# Interface replacements in an antibody Fv against N-acetylmuramoyl-L-alanine amidase

The surface this Fv covers on N-acetylmuramoyl-L-alanine amidase consists mostly of loops, with a short helical stretch. It mixes small nonpolar residues with polar and basic side chains.

Target sequence: MRPIKELIWHCTATPEGREVSVATIRQWHKERGWSDIGYHKVVHLDGTVEDGRPEATVGAHTSGHNTGTIGYVYVGGCDAKMNPKDTRTDAQKKAMLALTRQAIAKYGLKKVSGHNQYAAKACPSFDVRKDPIGNLV

Starting Fv: VH: QVQLVQSGAEVKKPGSSVKVSCKASGYTFTSYAYEWVRQAPGQGLEWMGIIMPIINLTDYNQRFKGRVTITADESTSTAYMELSSLRSEDTAVYYCARSEPLSPDWLDLWGQGTLVTVSS VL: DIVMTQTPLSLSVTPGQPASISCRSSQSLLYGEYANVLHWYLQKPGQSPQLLIYEVSKRFSGVPDRFSGSGSGTDFTLKISRVEAEDVGVYYCMQGLQLPPTFGQGTKLEIK

The predicted pose of the binder on its target:
Amino acid sequence: MRPIKELIWHCTATPEGREVSVATIRQWHKERGWSDIGYHKVVHLDGTVEDGRPEATVGAHTSGHNTGTIGYVYVGGCDAKMNPKDTRTDAQKKAMLALTRQAIAKYGLKKVSGHNQYAAKACPSFDVRKDPIGNLV
Amino acid sequence: QVQLVQSGAEVKKPGSSVKVSCKASGYTFTSYAYEWVRQAPGQGLEWMGIIMPIINLTDYNQRFKGRVTITADESTSTAYMELSSLRSEDTAVYYCARSEPLSPDWLDLWGQGTLVTVSS
Amino acid sequence: DIVMTQTPLSLSVTPGQPASISCRSSQSLLYGEYANVLHWYLQKPGQSPQLLIYEVSKRFSGVPDRFSGSGSGTDFTLKISRVEAEDVGVYYCMQGLQLPPTFGQGTKLEIK
Repeated sequence: MRPIKELIWHCTATPEGREVSVATIRQWHKERGWSDIGYHKVVHLDGTVEDGRPEATVGAHTSGHNTGTIGYVYVGGCDAKMNPKDTRTDAQKKAMLALTRQAIAKYGLKKVSGHNQYAAKACPSFDVRKDPIGNLV
Repeated sequence: QVQLVQSGAEVKKPGSSVKVSCKASGYTFTSYAYEWVRQAPGQGLEWMGIIMPIINLTDYNQRFKGRVTITADESTSTAYMELSSLRSEDTAVYYCARSEPLSPDWLDLWGQGTLVTVSS
Repeated sequence: DIVMTQTPLSLSVTPGQPASISCRSSQSLLYGEYANVLHWYLQKPGQSPQLLIYEVSKRFSGVPDRFSGSGSGTDFTLKISRVEAEDVGVYYCMQGLQLPPTFGQGTKLEIK
């Protein structure tokens, strides 16, 4: 079992209200040359959680920070005009909080962060450091 | 017209602070991120930090270790960078530039630069 | 931090002749949804930097087609097919993949 000490949150950078399947994300990543979806879990608009890449396997979600981490993604992150927006539904916020607590307990995480702490981009379209999920550890 | 206009040159003493403004015009201010890059005389470019007003996000180059504060005022379409505890090594031209928050960080519009001179 | 290394640091070119500038990164810039996050800027004498090429090979609006970019992974090249007097200045590569974004040292292009 690889050591996991950090959870990094992402968004799909897709318009508010538009659902995206795990199969679609996997296809997008394969078209970019990856062998599999880079995220470990996907949180859908209704709060439903699907598995992506197995958590025992190193992900492909945050350059320079894939080793020792897991990457979870929520569907959304943009408004209809493709501007960054925190589009998390109430169901997604609830699911993301529960998933974060579960991951902390399962792996003994030392840190919960957002992609924008490691790259100059909007993803996950909110500041995890200012959100409840970023302050559980 | 689409532009970033910065405040004028400043001469500062060591130990003081400077705050440079960067006013955007000709487009929606909150649709972009604003990044600060400095250039010491005869030297290359050094990234200082970023603000994304639309999601209220800031990040800094850790080499400045708390000396840099970047803010934005949406009502005036202006970004600010404040550098404290100035030293002679901080003498440089300070640029603001914009990037699209969903894109991989190319700086497609730059301000004219602000010379900050730190001397006794 | 990702270190960006440019060669040569200085280049003197006869007008109408080609020029080539190399940029090497300390880590691969090929990653995820943004493949090869490498950009090129020109700083003309007395001016701010301006974007020339983004994402390795895409010319920014208004940039003449004599400018082209290529490369992948860690090795990248900017080419000018026929250098003109207006092309003088310092050329910088930049990685935008990881914080902090970092620039190469610059390549000064002059007309001889």

All structures here are predicted, and the changes in binding are computed from them rather than measured. Numbering is sequential along each chain, not by an antibody scheme. Binder residues are marked VH or VL, and unmarked residues belong to the target. Each candidate is built from and compared with the parent, the best design so far.

## VH L102F/D105S

In the VH L102F/D105S candidate, predicted recognition of the target is poorer than in the parent. In CDR-H3, VH Leu102 rests against Cys78, Met82 and Pro84, and phenylalanine trades Met82 for Ala13 and Ala122. Serine at VH 105 largely loses the aspartate's contact with Ala120, while VH Ser31 gains a hydrogen bond to Asn83. Either replacement could be responsible for the decline.

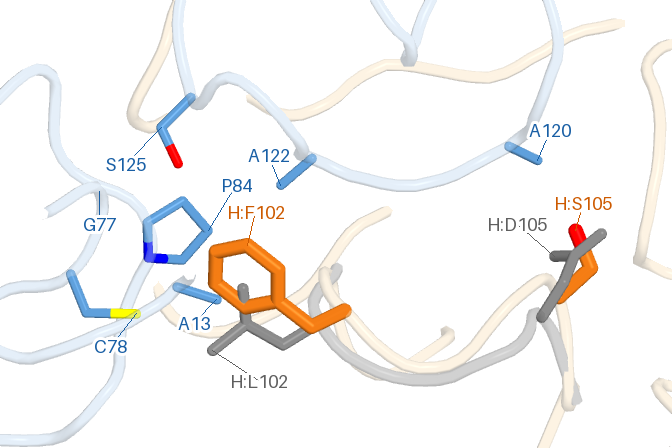
VH L102F/D105S near Cys78, Pro84 and Ala120, with old side chains gray, new ones orange and target residues blue. Throughout, dashed lines are the polar contacts of just the one model drawn; the text goes by what most predictions agree on, which may be fewer bonds.

## VH L57Y/P101V

Benchmarked against the parent, VH L57Y/P101V ranks far lower for predicted binding. The CDR-H2 tyrosine keeps leucine's packing against Asn116 and Asp127, reaches Arg129, and hydrogen-bonds to the backbone of Asn116 and Gln117. The CDR-H3 valine retains proline's Pro84 contact and backbone bond with Ala122. These contacts do not explain the drop, though losing proline's rigidity may matter.

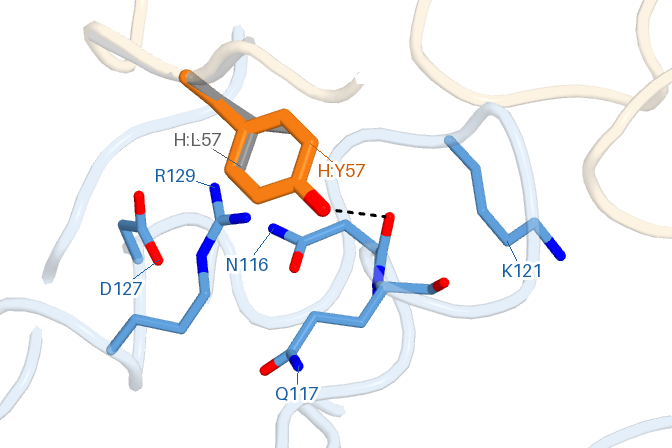
VH L57Y beside Asn116, Gln117, Asp127 and Arg129.

## VH L57K/VL L99A

It seems from the model that VH L57K/VL L99A binds far less strongly than the parent. No reliable pose emerges. In the parent, VH Leu57 meets Asn116 and Asp127, while VL Leu99 in CDR-L3 covers Tyr118, Ala119 and Ala120. Adding charge at one site and shortening the other plausibly sacrifices nonpolar packing.

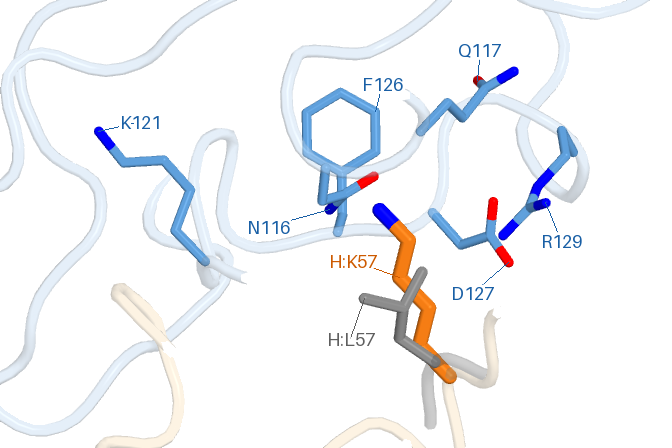
VH L57K laid onto the parent's pose, near Asn116, Asp127 and Arg129.

## VH L102G/VL L99I

With VH L102G/VL L99I, modelled recognition is far poorer than in the parent. Glycine gives up the leucine's packing against Cys78 and Met82 and only grazes Pro84. VL Ile99 preserves the leucine's contacts, including the backbone bond with Tyr118, so the missing VH side chain is the likelier cause.

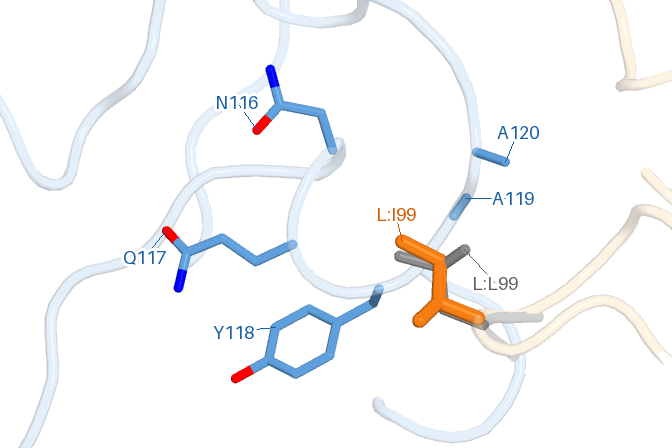
VL L99I against Tyr118, Ala119 and Ala120.

## VH I55L/VL Y34D

Set against the parent, VH I55L/VL Y34D ranks about equally for predicted binding. The CDR-H2 leucine, similar in size to isoleucine, still covers Pro84, Ala122 and Ser125. The CDR-L1 aspartate loses tyrosine's packing against Lys121 and merely brushes Glu31 and Arg32, suggesting that this packing is dispensable. The parent is retained.

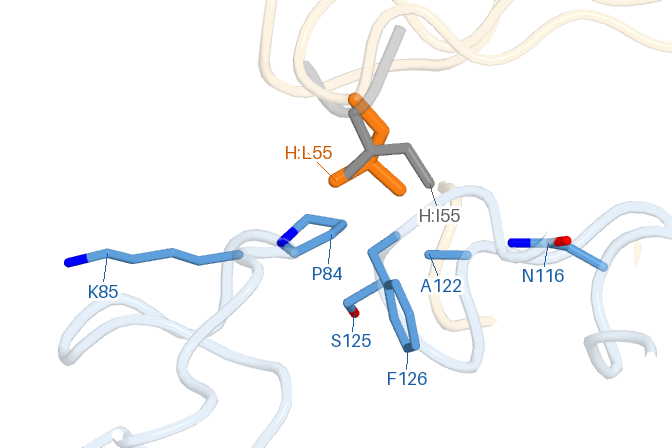
VH I55L among Pro84, Ala122 and Ser125.

## VH I55N/VL L99F

The VH I55N/VL L99F candidate is expected to bind far less strongly than the parent. It cannot be placed on the target with confidence. Asparagine may be too polar for the patch at Pro84 and Ala122, or phenylalanine too bulky for the leucine's place beside Tyr118.

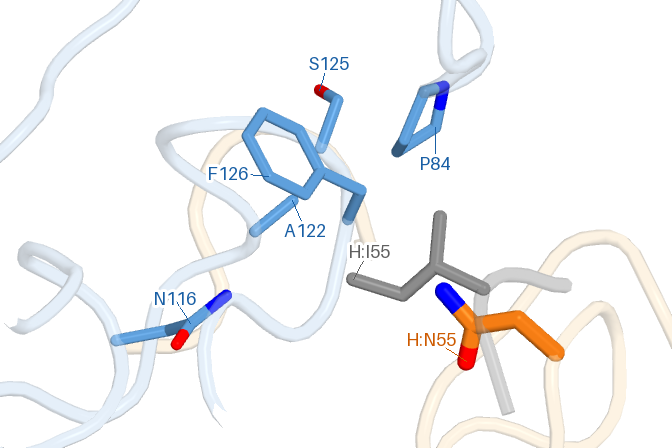
VH I55N laid onto the parent's pose, near Pro84, Ala122 and Ser125.

## VL L97Y/Q98N

In VL L97Y/Q98N, computed recognition falls far below the parent's. Both CDR-L3 positions face Ser63. Tyrosine lies against it as leucine does, but asparagine loses glutamine's hydrogen bond and hardly reaches Ser63 or Tyr118. The shorter amide or the larger ring could be at fault.

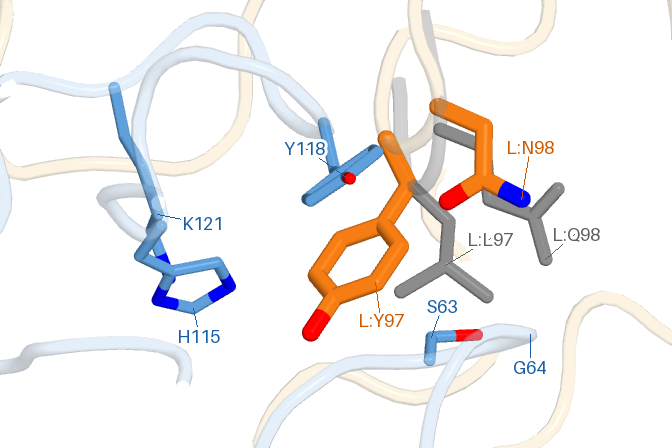
VL L97Y/Q98N around Ser63, Gly64 and Tyr118.

## VH I54D/L57H

Compared with the parent, VH I54D/L57H ranks far lower for modelled binding. Its pose is too uncertain to assign contacts. The parent's VH Ile54 leans on Asn83 and Pro84, where a carboxylate could be costly to bury. Histidine may also be a poor substitute for leucine against Asn116 and Asp127.

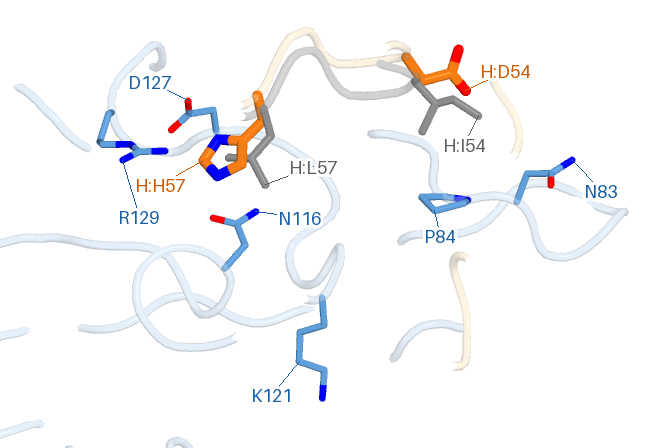
VH I54D/L57H laid onto the parent's pose, near Asn83, Pro84, Asn116 and Asp127.

## VL E33Y/Y34W

It seems from the prediction that VL E33Y/Y34W binds about as strongly as the parent. VL Tyr33 loses glutamate's salt bridge to Lys121, keeps a backbone bond with Arg32 and touches Gly33. The ring at VL 34 moves from Lys121 to Arg32. Gains and losses may cancel, and neither replacement is kept.

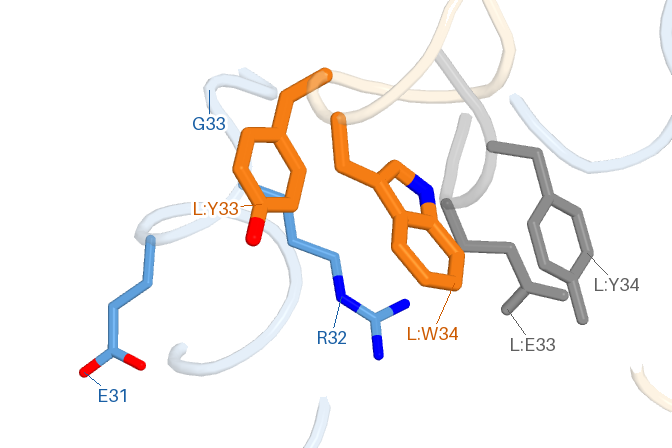
VL E33Y/Y34W near Glu31, Arg32 and Gly33, with the parent laid onto the new pose.

## VL Y34G

In the VL Y34G candidate, predicted recognition is improved over the parent. The tyrosine's packing against Lys121 disappears, and glycine only skims Arg32, so direct contacts do not explain the gain. Removing the ring may let CDR-L1 settle more favorably. This candidate becomes the parent.

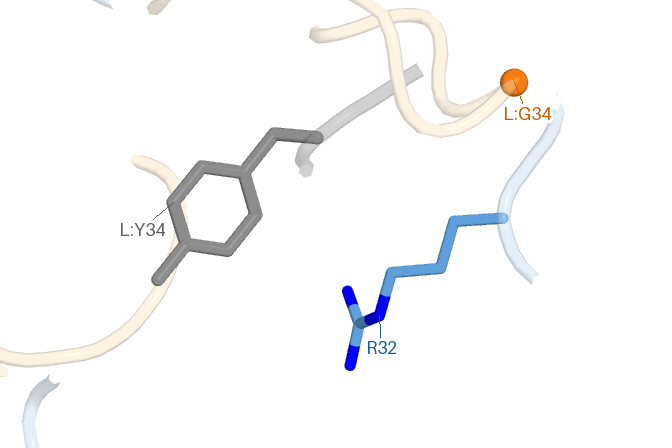
VL Y34G beside Arg32, with the earlier binder laid onto the new pose.

## VH L102Y/VL L97F

Benchmarked against the new parent, VH L102Y/VL L97F ranks far lower for computed binding. The model finds no dependable pose. Aromatic rings replace the leucine facing Cys78, Met82 and Pro84 and the leucine facing Ser63. Earlier candidates with rings at these positions also lose ground, hinting at limited room, although each carries another replacement too.

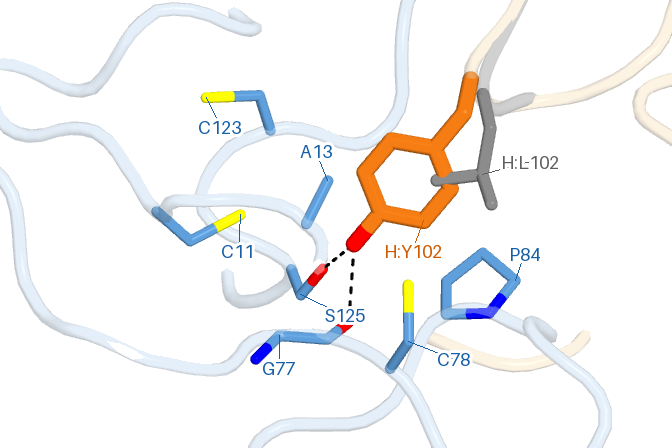
VH L102Y near Ala13, Cys78 and Pro84.

## VL E33F/G34N

The model suggests that VL E33F/G34N binds about as strongly as the parent. In this parent VL Glu33 rests on the target's Trp34, whereas phenylalanine lies against Arg32 and Gly33 and makes a backbone bond with Arg32. Asparagine, like glycine, scarcely meets Arg32. This part of CDR-L1 appears tolerant, and the parent stays.

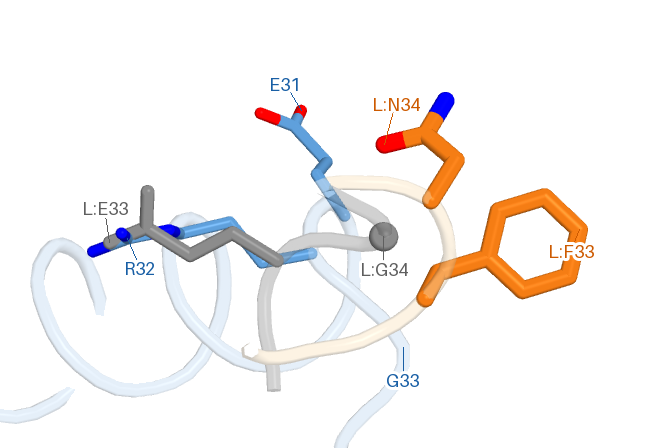
VL E33F/G34N near Arg32 and Gly33, with the parent laid onto the new pose.

## VH T58E/VL G32I

With VH T58E/VL G32I, predicted recognition roughly equals the parent's. VH Glu58 keeps threonine's backbone bond to Arg129 and adds a salt bridge to Lys130. VL Ile32 packs against Trp34, which glycine only brushes. Elsewhere, VH Ile50 gains contact with Ala120 and VH Ile54 loses Asn83. The new salt bridge may do little more than repay the cost of shedding water. Neither replacement is carried forward.

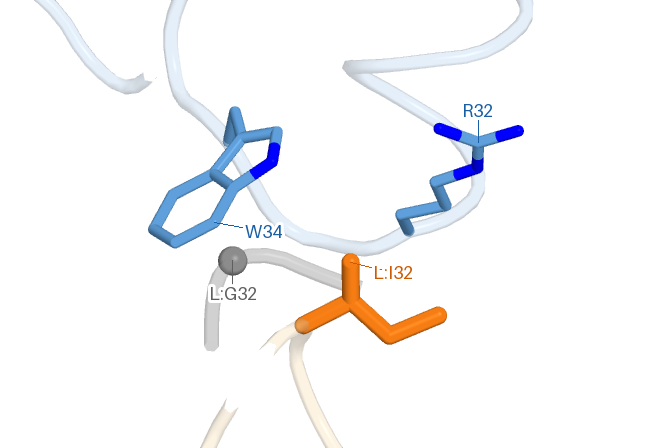
VL G32I beside the target's Arg32 and Trp34.

## VH M52F/VL L97D

Set against the parent, VH M52F/VL L97D ranks higher for predicted binding. The CDR-H2 phenylalanine covers Lys121 and Ala122 as methionine does, while aspartate turns leucine's packing against Ser63 into a hydrogen bond. VH Ser31 gains a bond to Asn83, and the bonds from VH Asn56 to Lys130 and VL Gln98 to Ser63 are lost. A small polar partner may suit the serine, but its effect cannot be separated from the phenylalanine's. Both replacements are carried forward.

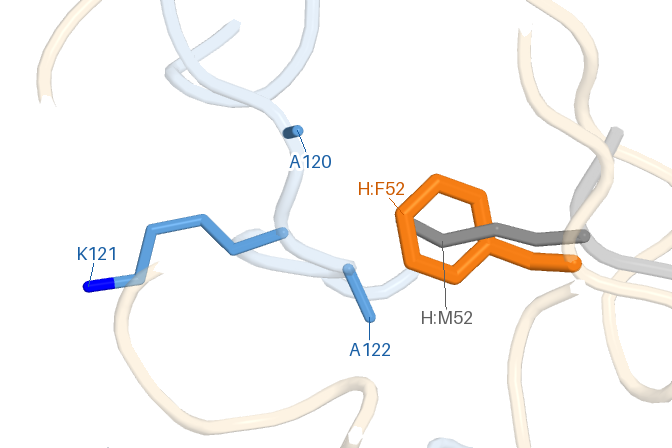
VH M52F over Ala120, Lys121 and Ala122.

## VL Y31D/G32E

It seems from the model that VL Y31D/G32E binds more strongly than the parent. VL Asp31 exchanges tyrosine's Ser63 contact for a salt bridge to Lys121. Where glycine offers only a backbone bond to Trp34, VL Glu32 makes backbone bonds to both Arg32 and Trp34. It also packs against His61 and His115, hydrogen-bonds to His115 and the Ser63 backbone, and forms its own salt bridge with Lys121. VH Phe52 gains contact with Ala120.

The carboxylates probably complement this cluster of lysine and histidines, though neither is tested alone. Both enter the parent.

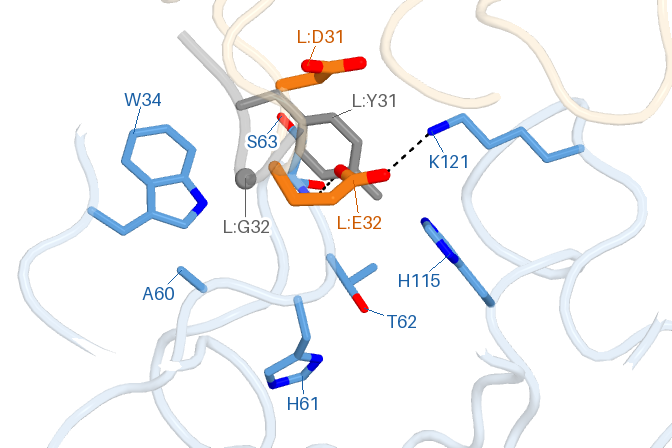
VL Y31D/G32E among Trp34, His61, Ser63, His115 and Lys121.

## VH F52I

In VH F52I, modelled recognition is about equal to the parent's. Isoleucine holds Lys121 and Ala122 but loses Ala120. VH Leu102 gains contact with Pro84, and VL Asp31 loses its salt bridge. An aromatic ring thus appears unnecessary at VH 52, though the parent keeps it.

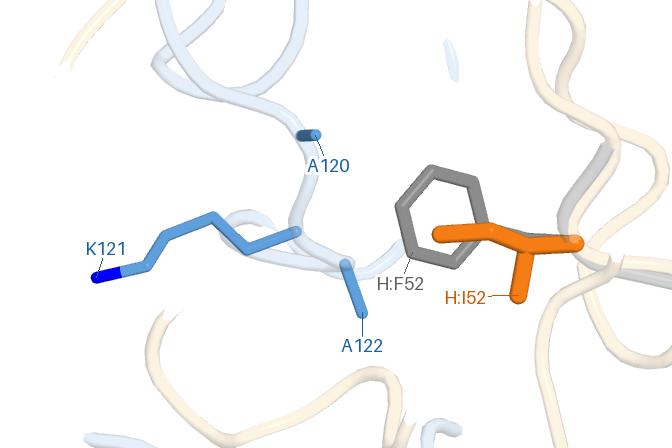
VH F52I next to Ala120, Lys121 and Ala122.

## VH S31Q

Benchmarked against the parent, VH S31Q ranks about equally for predicted binding. The CDR-H1 serine hydrogen-bonds to Asn83, whereas the longer glutamine makes only glancing contact. That bond probably contributes little, and the parent is unchanged.

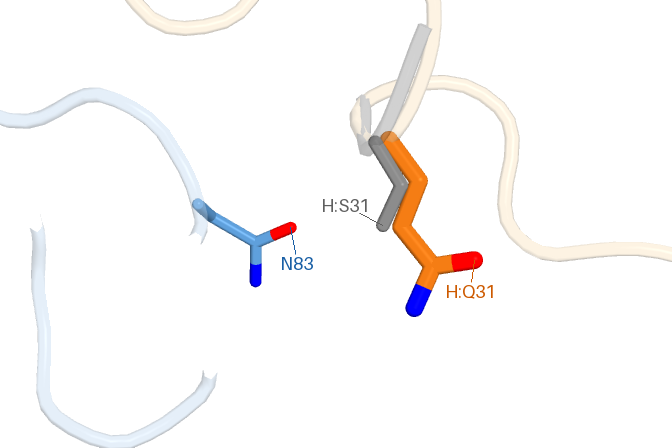
VH S31Q beside Asn83.

## The final design and what the predictions favor

The best design combines VH M52F with VL Y31D/G32E/Y34G/L97D. It ranks far above the starting Fv for predicted binding, and its interface is modelled with confidence.

Final Fv: VH: QVQLVQSGAEVKKPGSSVKVSCKASGYTFTSYAYEWVRQAPGQGLEWMGIIFPIINLTDYNQRFKGRVTITADESTSTAYMELSSLRSEDTAVYYCARSEPLSPDWLDLWGQGTLVTVSS VL: DIVMTQTPLSLSVTPGQPASISCRSSQSLLDEEGANVLHWYLQKPGQSPQLLIYEVSKRFSGVPDRFSGSGSGTDFTLKISRVEAEDVGVYYCMQGDQLPPTFGQGTKLEIK

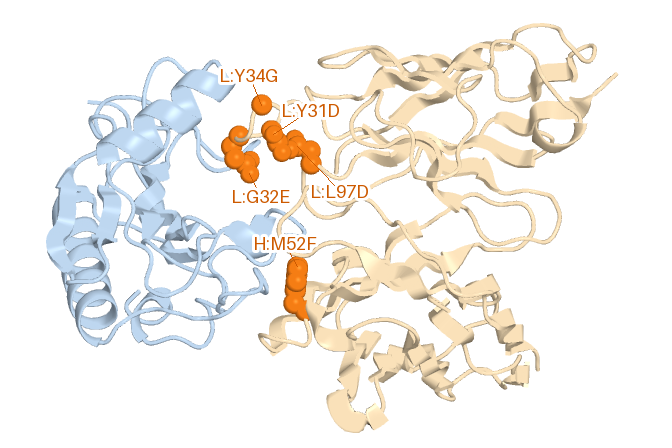
The whole final complex, with the target pale blue, the binder pale orange and side chains that differ from the start as orange spheres.

The predictions favor acidic side chains at VL 31 and 32, facing Lys121 and the neighboring histidines, and glycine over tyrosine at VL 34. They also favor aspartate at VL 97 beside Ser63, together with phenylalanine or isoleucine at VH 52.

Aliphatic packing appears to carry much of the remaining interface: VH Ile54 and VH Ile55 around Pro84, VH Leu57 against Asn116 and Asp127, VH Leu102 against Cys78 and Met82, and VL Leu99 along Tyr118 to Ala120. The best design also keeps VH Pro101 bonded to Ala122, VL Gln98 against Ser63, and the salt bridge from VH Asp59, which is never varied, to Arg129.

The predictions argue against making those aliphatic positions polar, very small or aromatic, and against a ring at VL 97. These cautions come from paired replacements, so they are firmer as a pattern than for any single position.